User: The target is a TIGR03618 family F420-dependent PPOX class oxidoreductase from Actinomycetota.

Target sequence: MSWERIKAMASEPNFAVLSTLMPDGRPQSQLMWIDAEESCLVVNTEVHRRKYRNVVADPRVTVTVFDRTDPYRYVEGRGEVVEIIHGDRARAHIDELSEKYRGKPYDAEIKSTRVMLRIRLDRIVPGNTD

Starting minibinder: SDDEGVTEEDVEEVRRKAREALENDPSKLEDVLKLASKSKALMKAMSEVLAVGAKKYKDDPKVMEAILEVLAQVFMMNDDLTFDEFMRKVREAK

Folding the sequences together gives this model.
Amino acid sequence: MSWERIKAMASEPNFAVLSTLMPDGRPQSQLMWIDAEESCLVVNTEVHRRKYRNVVADPRVTVTVFDRTDPYRYVEGRGEVVEIIHGDRARAHIDELSEKYRGKPYDAEIKSTRVMLRIRLDRIVPGNTD
Amino acid sequence: SDDEGVTEEDVEEVRRKAREALENDPSKLEDVLKLASKSKALMKAMSEVLAVGAKKYKDDPKVMEAILEVLAQVFMMNDDLTFDEFMRKVREAK
């Protein structure tokens, strides 16, 4: 199943490109750490970031998850940010992501409130896969 | 602001350390990121070196993985950088 595949890829320390919409309609794309829950993808950001302000204004996003060692193996998902989580859970989540990708708690400066963005996909496009 | 007090010497130090890491020990890129994370200008300079590195080492999976690990953190910390712009710099690099 396409969801099961992108969920599995996002559950591992693979890289993701998150595309959000700027106020003028142009996409902004950035590499992100990612994970998945039962029915959504999850990313973590700070409230002063452009990507946060973009999704508050227009929740539509595209997420491409690609294999850490073979970037030609990827899956693209299109959907929306359906929930923004604040507080202790979001603060714990960036440590969980850091542990997944770096093997240790998050140690970079936090400049504003951390939030989780829960992303529900409504279309999944298999990429270049075997 | 984030760039307050950053000199041209600071920028060149980040470039040099990033190049040395790419050539000698890509695991050291995280140390360079910690230095660069002080300002947007330093992170931009680092990303430019990483773009050259991505072109030069495109067939070396370990170097590429180290670049992507650091680059994801750079994009998480710096709104002024985009993946589209990074890929353009990779294509233009010599």
């Amino acid at each position: 199943m396409s969801w099961e595949r992108i969920k599995a890829m996002a559950s591992e320390p693979n890289f993701a490109v998150l595309s959000t919409l700027m106020p003028d309609g142009r996409p902004q794309s950035q590499l992100m750490w990612i994970d998945a829950e039962e029915s959504c993808l999850v990313v973590n950001t700070e409230v002063h970031r452009r990507k946060y302000r973009n999704v508050v204004a227009d929740p539509r996003v595209t997420v491409t998850v690609f294999d850490r060692t073979d970037p030609y193996r990827y899956v693209e998902g299109r959907g929306e940010v359906v929930e923004i989580i604040h507080g202790d859970r979001a603060r714990a989540h960036i440590d969980e992501l850091s542990e997944k990708y770096r093997g240790k708690p998050y140690d970079a400066e936090i400049k504003s409130t951390r939030v989780m963005l829960r992303i529900r996909l409504d279309r999944i496009v298999p990429g270049n896969t075997d | 602001s984030d760039d307050e007090g950053v000199t041209e010497e600071d920028v060149e130090e980040v470039r040099r350390k990033a190049r040395e890491a790419l050539e000698n020990d890509p695991s050291k890129l995280e140390d360079v990121l910690k230095l660069a994370s002080k300002s947007k200008a330093l992170m931009k300079a680092m990303s430019e070196v990483l773009a050259v590195g991505a072109k030069k080492y495109k067939d070396d999976p370990k170097v590429m993985e180290a670049i992507l690990e650091v680059l994801a953190q750079v994009f998480m910390m710096n709104d002024d950088l985009t993946f589209d712009e990074f890929m353009r710099k990779v294509r233009e690099a010599k």

All structures and binding effects here are predicted by computation, not measured in a laboratory.

The first step combines the swaps E65D, E69M, F75M and M77E. What happens?

Expert: Predicted affinity rises, and this design becomes the parent, the base for further swaps. On helix 4, Asp65 keeps the salt bridge to target Arg68. Met69 gives up its predecessor's bridge to that arginine, but adds target Tyr101 and Arg102 to its packing against Phe15. Met75 still lies against target Leu31 and now also meets Gln30, hydrogen bonding through its own backbone. Glu77 adds a hydrogen bond to target Tyr106. The swaps arrive together, so none can take the credit alone.

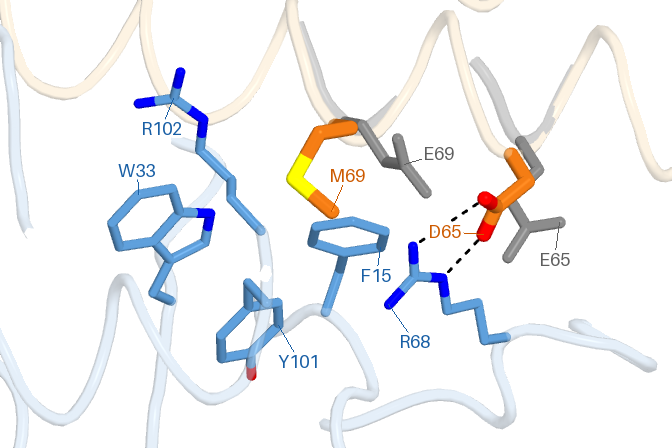
E69M and E65D near target Phe15, Arg68, Tyr101 and Arg102, with old side chains gray, new ones orange and target residues blue. These views use one predicted model apiece and draw its polar contacts as dashes; a bond that most other predictions lack is treated as absent in the text.

User: What about A72I, on the same helix?

Expert: Computed binding goes down. Ala72 sits against target Phe15 and Leu31, and isoleucine reaches Met32 and Trp33 as well. However, binder Met75 loses its backbone bond to target Gln30, so the branched side chain may keep the helix from settling closely. Ala72 stays.

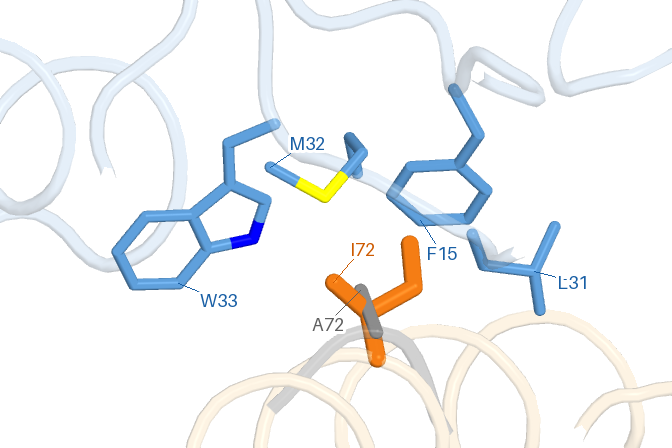
A72I with target Phe15, Leu31, Met32 and Trp33.

User: And D79N, in the loop after helix 4?

Expert: Predicted affinity falls, so the parent is unchanged. Asp79 rests against target Arg49 and Arg50 and hydrogen bonds to the backbone of Arg50. Asparagine keeps only the Arg49 contact, and binder residues 75 and 78 lose their backbone bonds to target Gln30. Since the shape is so similar, the negative charge probably matters beside these arginines.

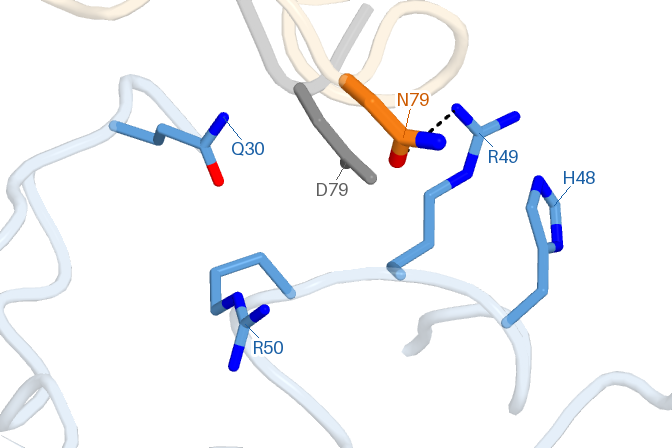
D79N with target Gln30, His48, Arg49 and Arg50.

User: How does L71A fare?

Expert: It is computed to be favorable and joins the parent. Leu71 packs against target Leu31, which alanine only grazes. In exchange, binder Phe83 reaches that leucine and Asp79 gains a backbone bond to target Gln28. Removing bulk may let the neighboring loop and helix fit more snugly.

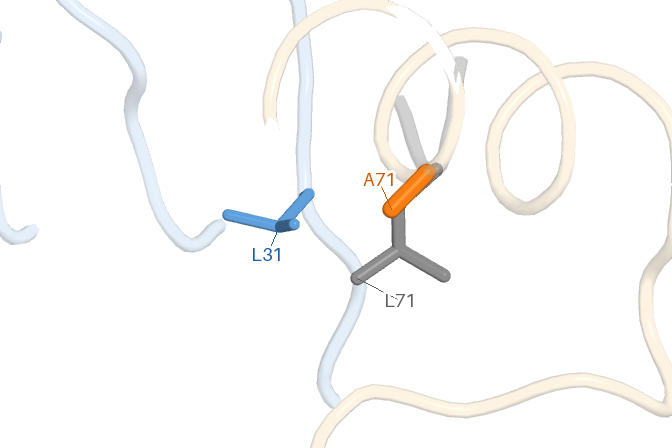
L71A with target Leu31.

User: What does M75A do?

Expert: Predicted affinity decreases sharply, and Met75 stays. Alanine loses the packing on target Gln30 and Leu31, and its backbone bonds to Lys51 instead of Gln30. Binder Asn78, Asp79 and Leu81 also lose their backbone bonds to the target strand carrying Gln28 and Gln30. The longer side chain seems to hold the loop in register.

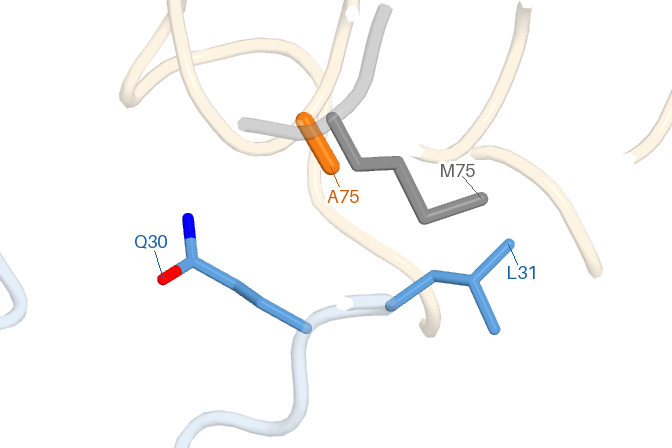
M75A with target Gln30 and Leu31.

User: Next come E30R, M69E, Q73D and M75F together.

Expert: This variant is far less likely to bind, by the model, and is dropped. It has no reliable placement, so only the old contacts can guide us. Binder Glu30, on helix 2, forms salt bridges with target Arg102 and Lys104, which arginine could repel. The other swaps alter residues lying against target Phe15, Tyr101, Trp33 and Leu31, and the blame cannot be divided.

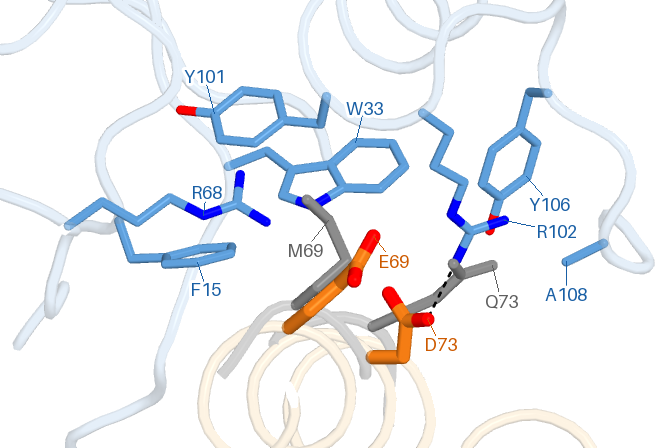
M69E and Q73D with target Phe15, Trp33, Arg68, Tyr101 and Arg102.

User: What about E30K, M69N, T82L and F83D?

Expert: Computed binding goes down steeply, with no dependable pose, and the parent stands. Binder position 30 again reverses charge, and Met69 turns polar, while Thr82 has little contact to lose. Phe83, on helix 5, covers target Val17, Ser29 and Leu31, a largely nonpolar patch that should suit aspartate poorly. Any of these swaps could contribute.

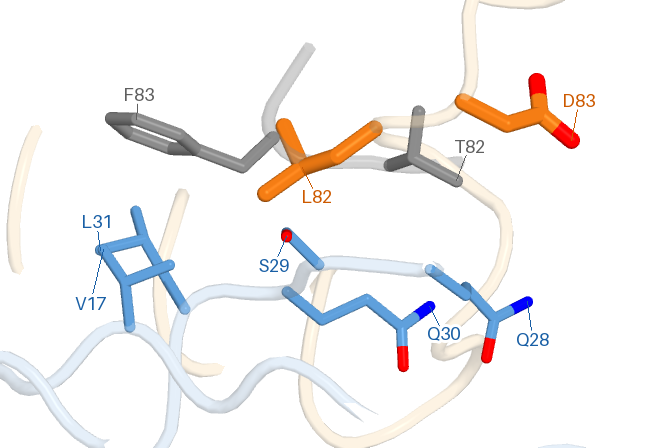
F83D and T82L overlaid on the parent's pose, with target Val17, Gln28, Ser29, Gln30 and Leu31.

User: And D65M, M69F, A72W and D79N in one step?

Expert: The set is computed to be strongly unfavorable and is discarded. No trustworthy complex emerges. It removes the charge facing target Arg68, puts large rings at binder positions next to target Phe15, and repeats D79N, already unfavorable alone. Crowding and lost charge pairing are both plausible causes.

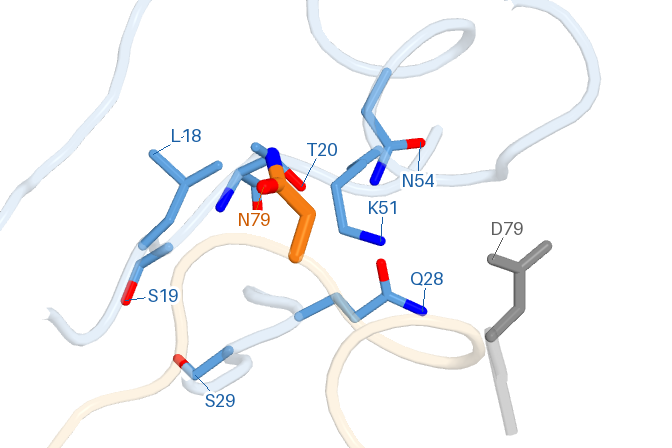
D79N overlaid on the parent's pose, with target residues including Gln28, Ser29, Lys51 and Asn54.

User: What does D65I do alone?

Expert: Predicted affinity falls a long way, so Asp65 remains. Isoleucine cannot form the salt bridge with target Arg68 and only brushes that residue and Phe15. Binder Met69 also loses touch with target Tyr101. The charge pair appears to anchor this end of the interface.

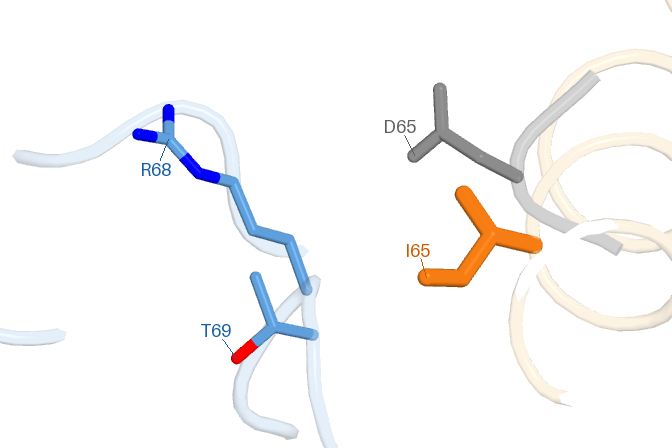
D65I with target Arg68 and Thr69.

User: And D65G?

Expert: By the model, binding becomes much less likely, and the swap is not kept. The binder has no convincing position on the target. Glycine removes the acid that pairs with target Arg68, as isoleucine does, and its flexibility may also loosen helix 4.

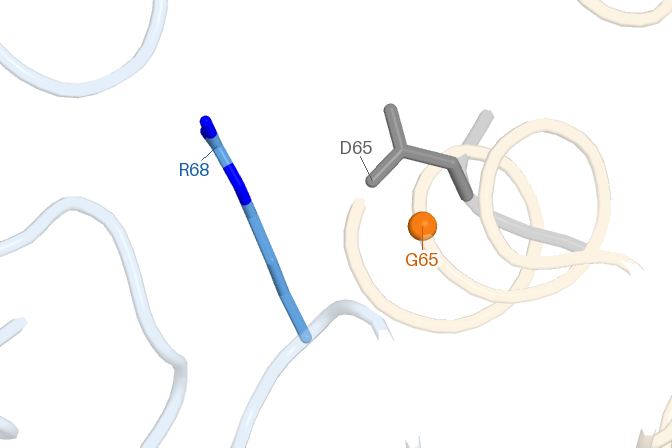
D65G with target Arg68.

User: How about E30D, L68S, M69K and A72I?

Expert: Predicted affinity decreases greatly, leaving the parent in place. With no reliable pose, the causes are uncertain. Asp30 keeps the charge but has less reach toward target Arg102 and Lys104. The other swaps all change binder residues around target Phe15, making two of them polar and repeating the unfavorable A72I.

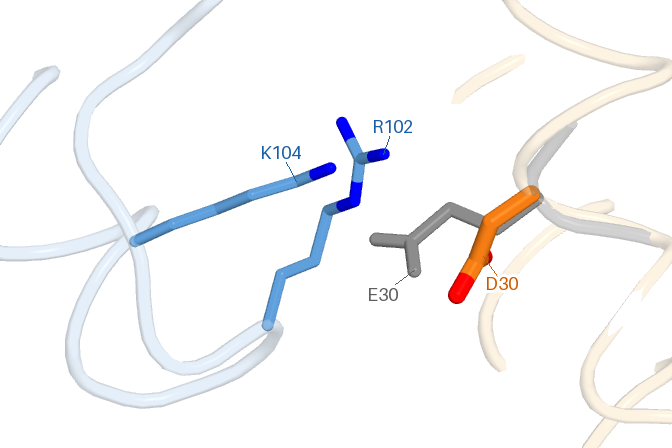
E30D overlaid on the parent's pose, with target Arg102 and Lys104.

User: What happens with L68T?

Expert: Computed binding drops heavily, and Leu68 is retained. The leucine packs against target Phe15, while the threonine variant cannot be placed with confidence. Threonine is shorter, more polar and less suited to a helix, so it probably covers the aromatic ring poorly.

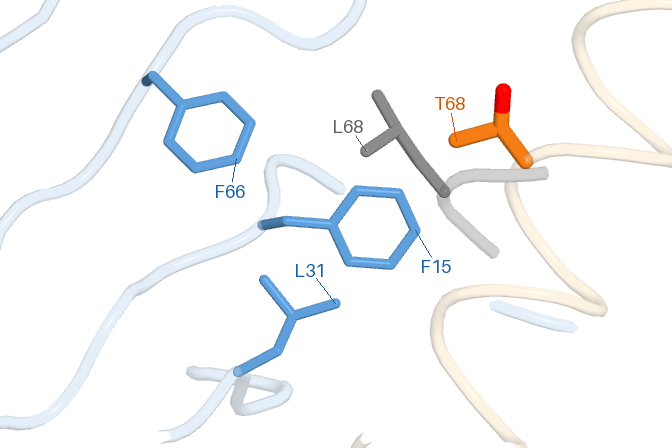
L68T with target Phe15, Leu31 and Phe66.

User: And V74L, also on helix 4?

Expert: Predicted affinity increases substantially, giving a new parent. Neither valine nor leucine makes lasting contact with the target, and the only addition is binder Glu30 approaching the like-charged target Asp107. The contacts therefore do not explain the gain. Leucine favors helices more than valine does and may steady the binder's own fold.

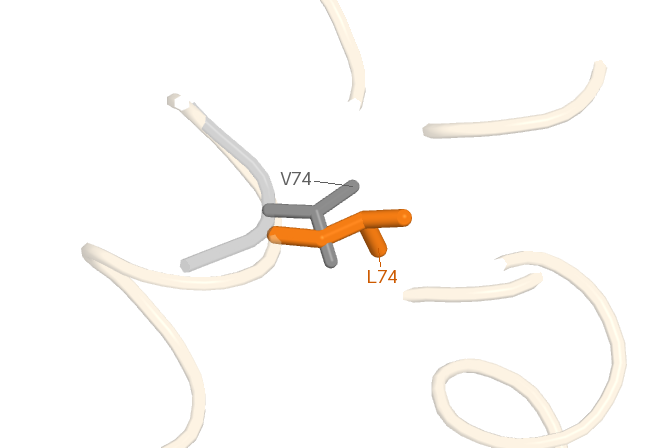
V74L, with no target residue close enough to be drawn.

User: What does A71I do?

Expert: The swap is computed to be unfavorable, so Ala71 stays. Isoleucine skims target Leu31 just as alanine does, and binder Gln73 loses its packing on target Trp33. Alanine has now outdone both leucine and isoleucine here, suggesting that a small side chain fits best.

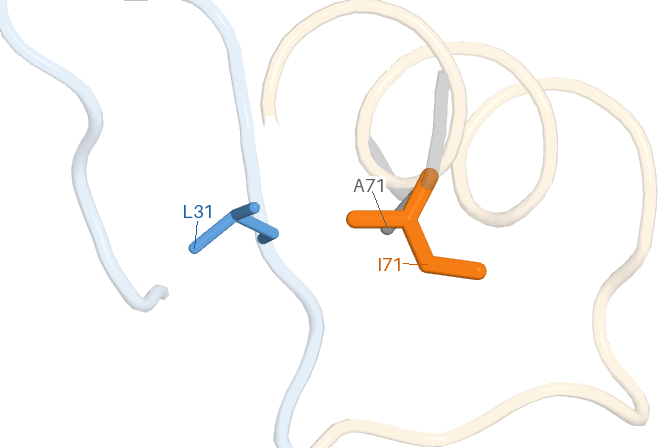
A71I with target Leu31.

User: How does M75Q turn out?

Expert: Computed binding goes up, and Gln75 is carried forward. Glutamine has about the reach of methionine and preserves both the packing on target Gln30 and Leu31 and the backbone bond to Gln30. Its amide adds a hydrogen bond to the backbone of Leu31, which likely explains the gain. Binder Leu68 also picks up target Phe66.

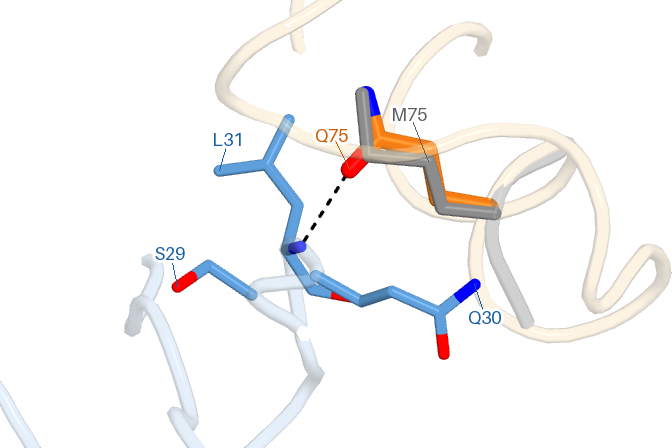
M75Q with target Ser29, Gln30 and Leu31.

User: What about D79K?

Expert: Predicted affinity falls sharply, and the swap is rejected. Aspartate's contacts with target Gln28, Arg49 and Arg50 vanish, and lysine finds no stable replacement. The binder shifts, with Gln75 trading its bonds to target Gln30 and Leu31 for a backbone bond to Arg49. A positive charge is probably unwelcome beside the arginines.

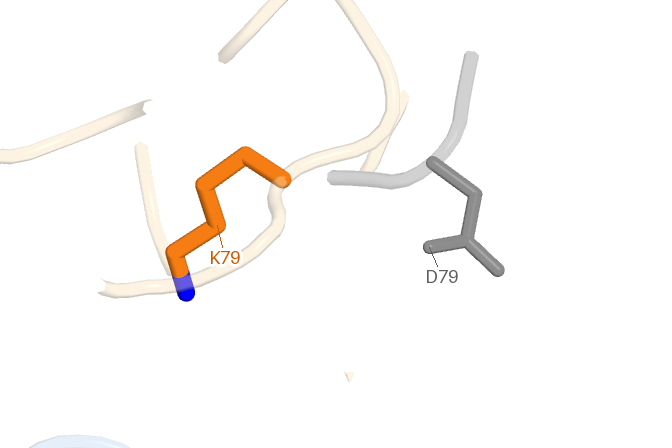
D79K with the old binder overlaid on the new pose, and no target residue near enough to draw.

User: And D79H?

Expert: This design too is much less likely to bind, by the model, so Asp79 stays. Histidine makes no lasting target contact, and binder Gln75 again loses its bonds to target Gln30 and Leu31. Histidine is usually neutral, so together with asparagine it suggests that the site needs a compact acid, beyond merely avoiding positive charge.

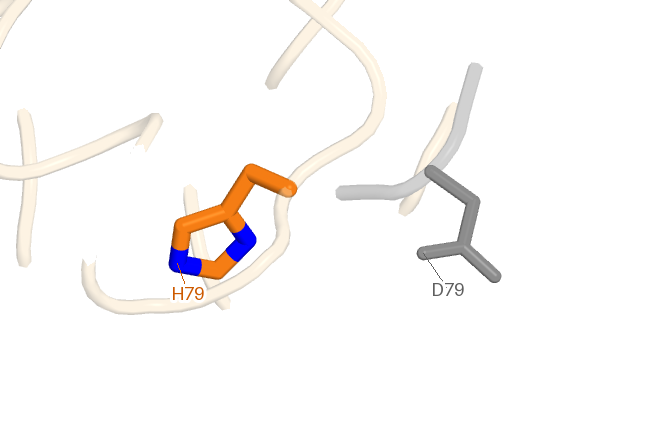
D79H with the old binder overlaid on the new pose, and no target residue within drawing range.

User: What does Q75F do?

Expert: Computed binding goes down markedly, and the parent keeps Gln75. Phenylalanine, the starting residue here, still packs on target Leu31 but loses the hydrogen bonds to it and to Gln30. Binder Asn78 also lets go of target Gln30. A rigid ring seems to fit this strand less well than a slender, flexible side chain.

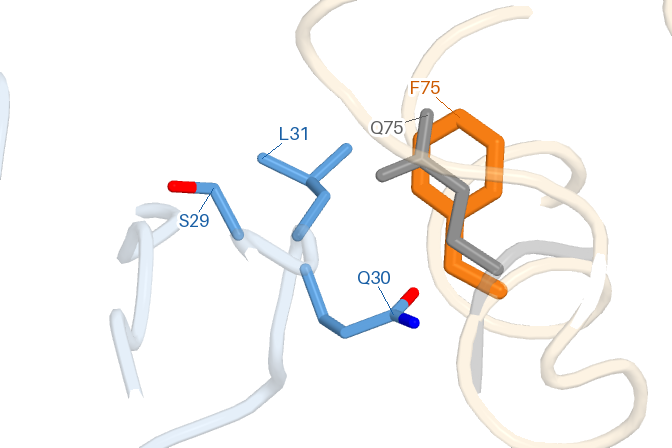
Q75F with target Ser29, Gln30 and Leu31.

User: Which design is best overall?

Expert: It is the parent formed by M75Q, which differs from the start by E65D, E69M, L71A, V74L, F75Q and M77E. Its predicted affinity is far higher than the starting design's, and its interface is modelled with confidence.

Final sequence: SDDEGVTEEDVEEVRRKAREALENDPSKLEDVLKLASKSKALMKAMSEVLAVGAKKYKDDPKVMDAILMVAAQLQMENDDLTFDEFMRKVREAK

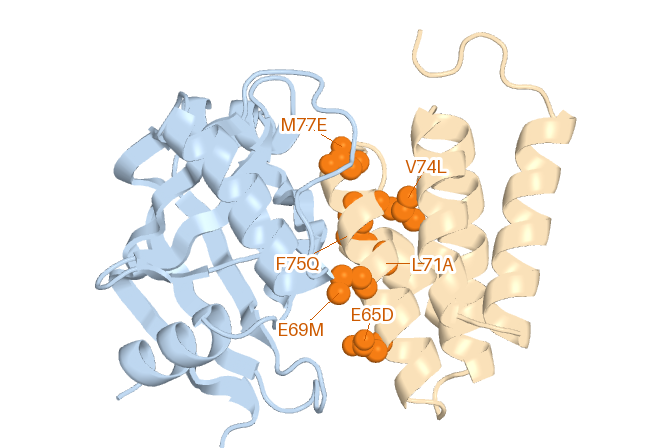
The final complex, with the target pale blue, the binder pale orange and side chains that differ from the start as orange spheres.

User: What does this target want from a binder?

Expert: The predictions favor a nonpolar center flanked by acids. Binder Leu68, Met69, Ala72, Met76 and Phe83 cover the surface formed by target Phe15, Val17, Leu31, Met32 and Trp33. Asp65 pairs with target Arg68, and Asp79 sits against target Arg49 and Arg50. Binder Glu30 and Glu77 also form salt bridges, though neither is tested alone.

At binder position 75, the predictions prefer glutamine, which both packs and hydrogen bonds along the target strand at Gln30 and Leu31, where the following binder loop attaches through its backbone. They also favor alanine at 71 and 72, and leucine at 74, away from direct contact.

They disfavor removing the acid at 65 or 79, replacing Leu68 with a short polar residue, adding branched bulk at 71 or 72, and placing either a tiny or an aromatic side chain at 75.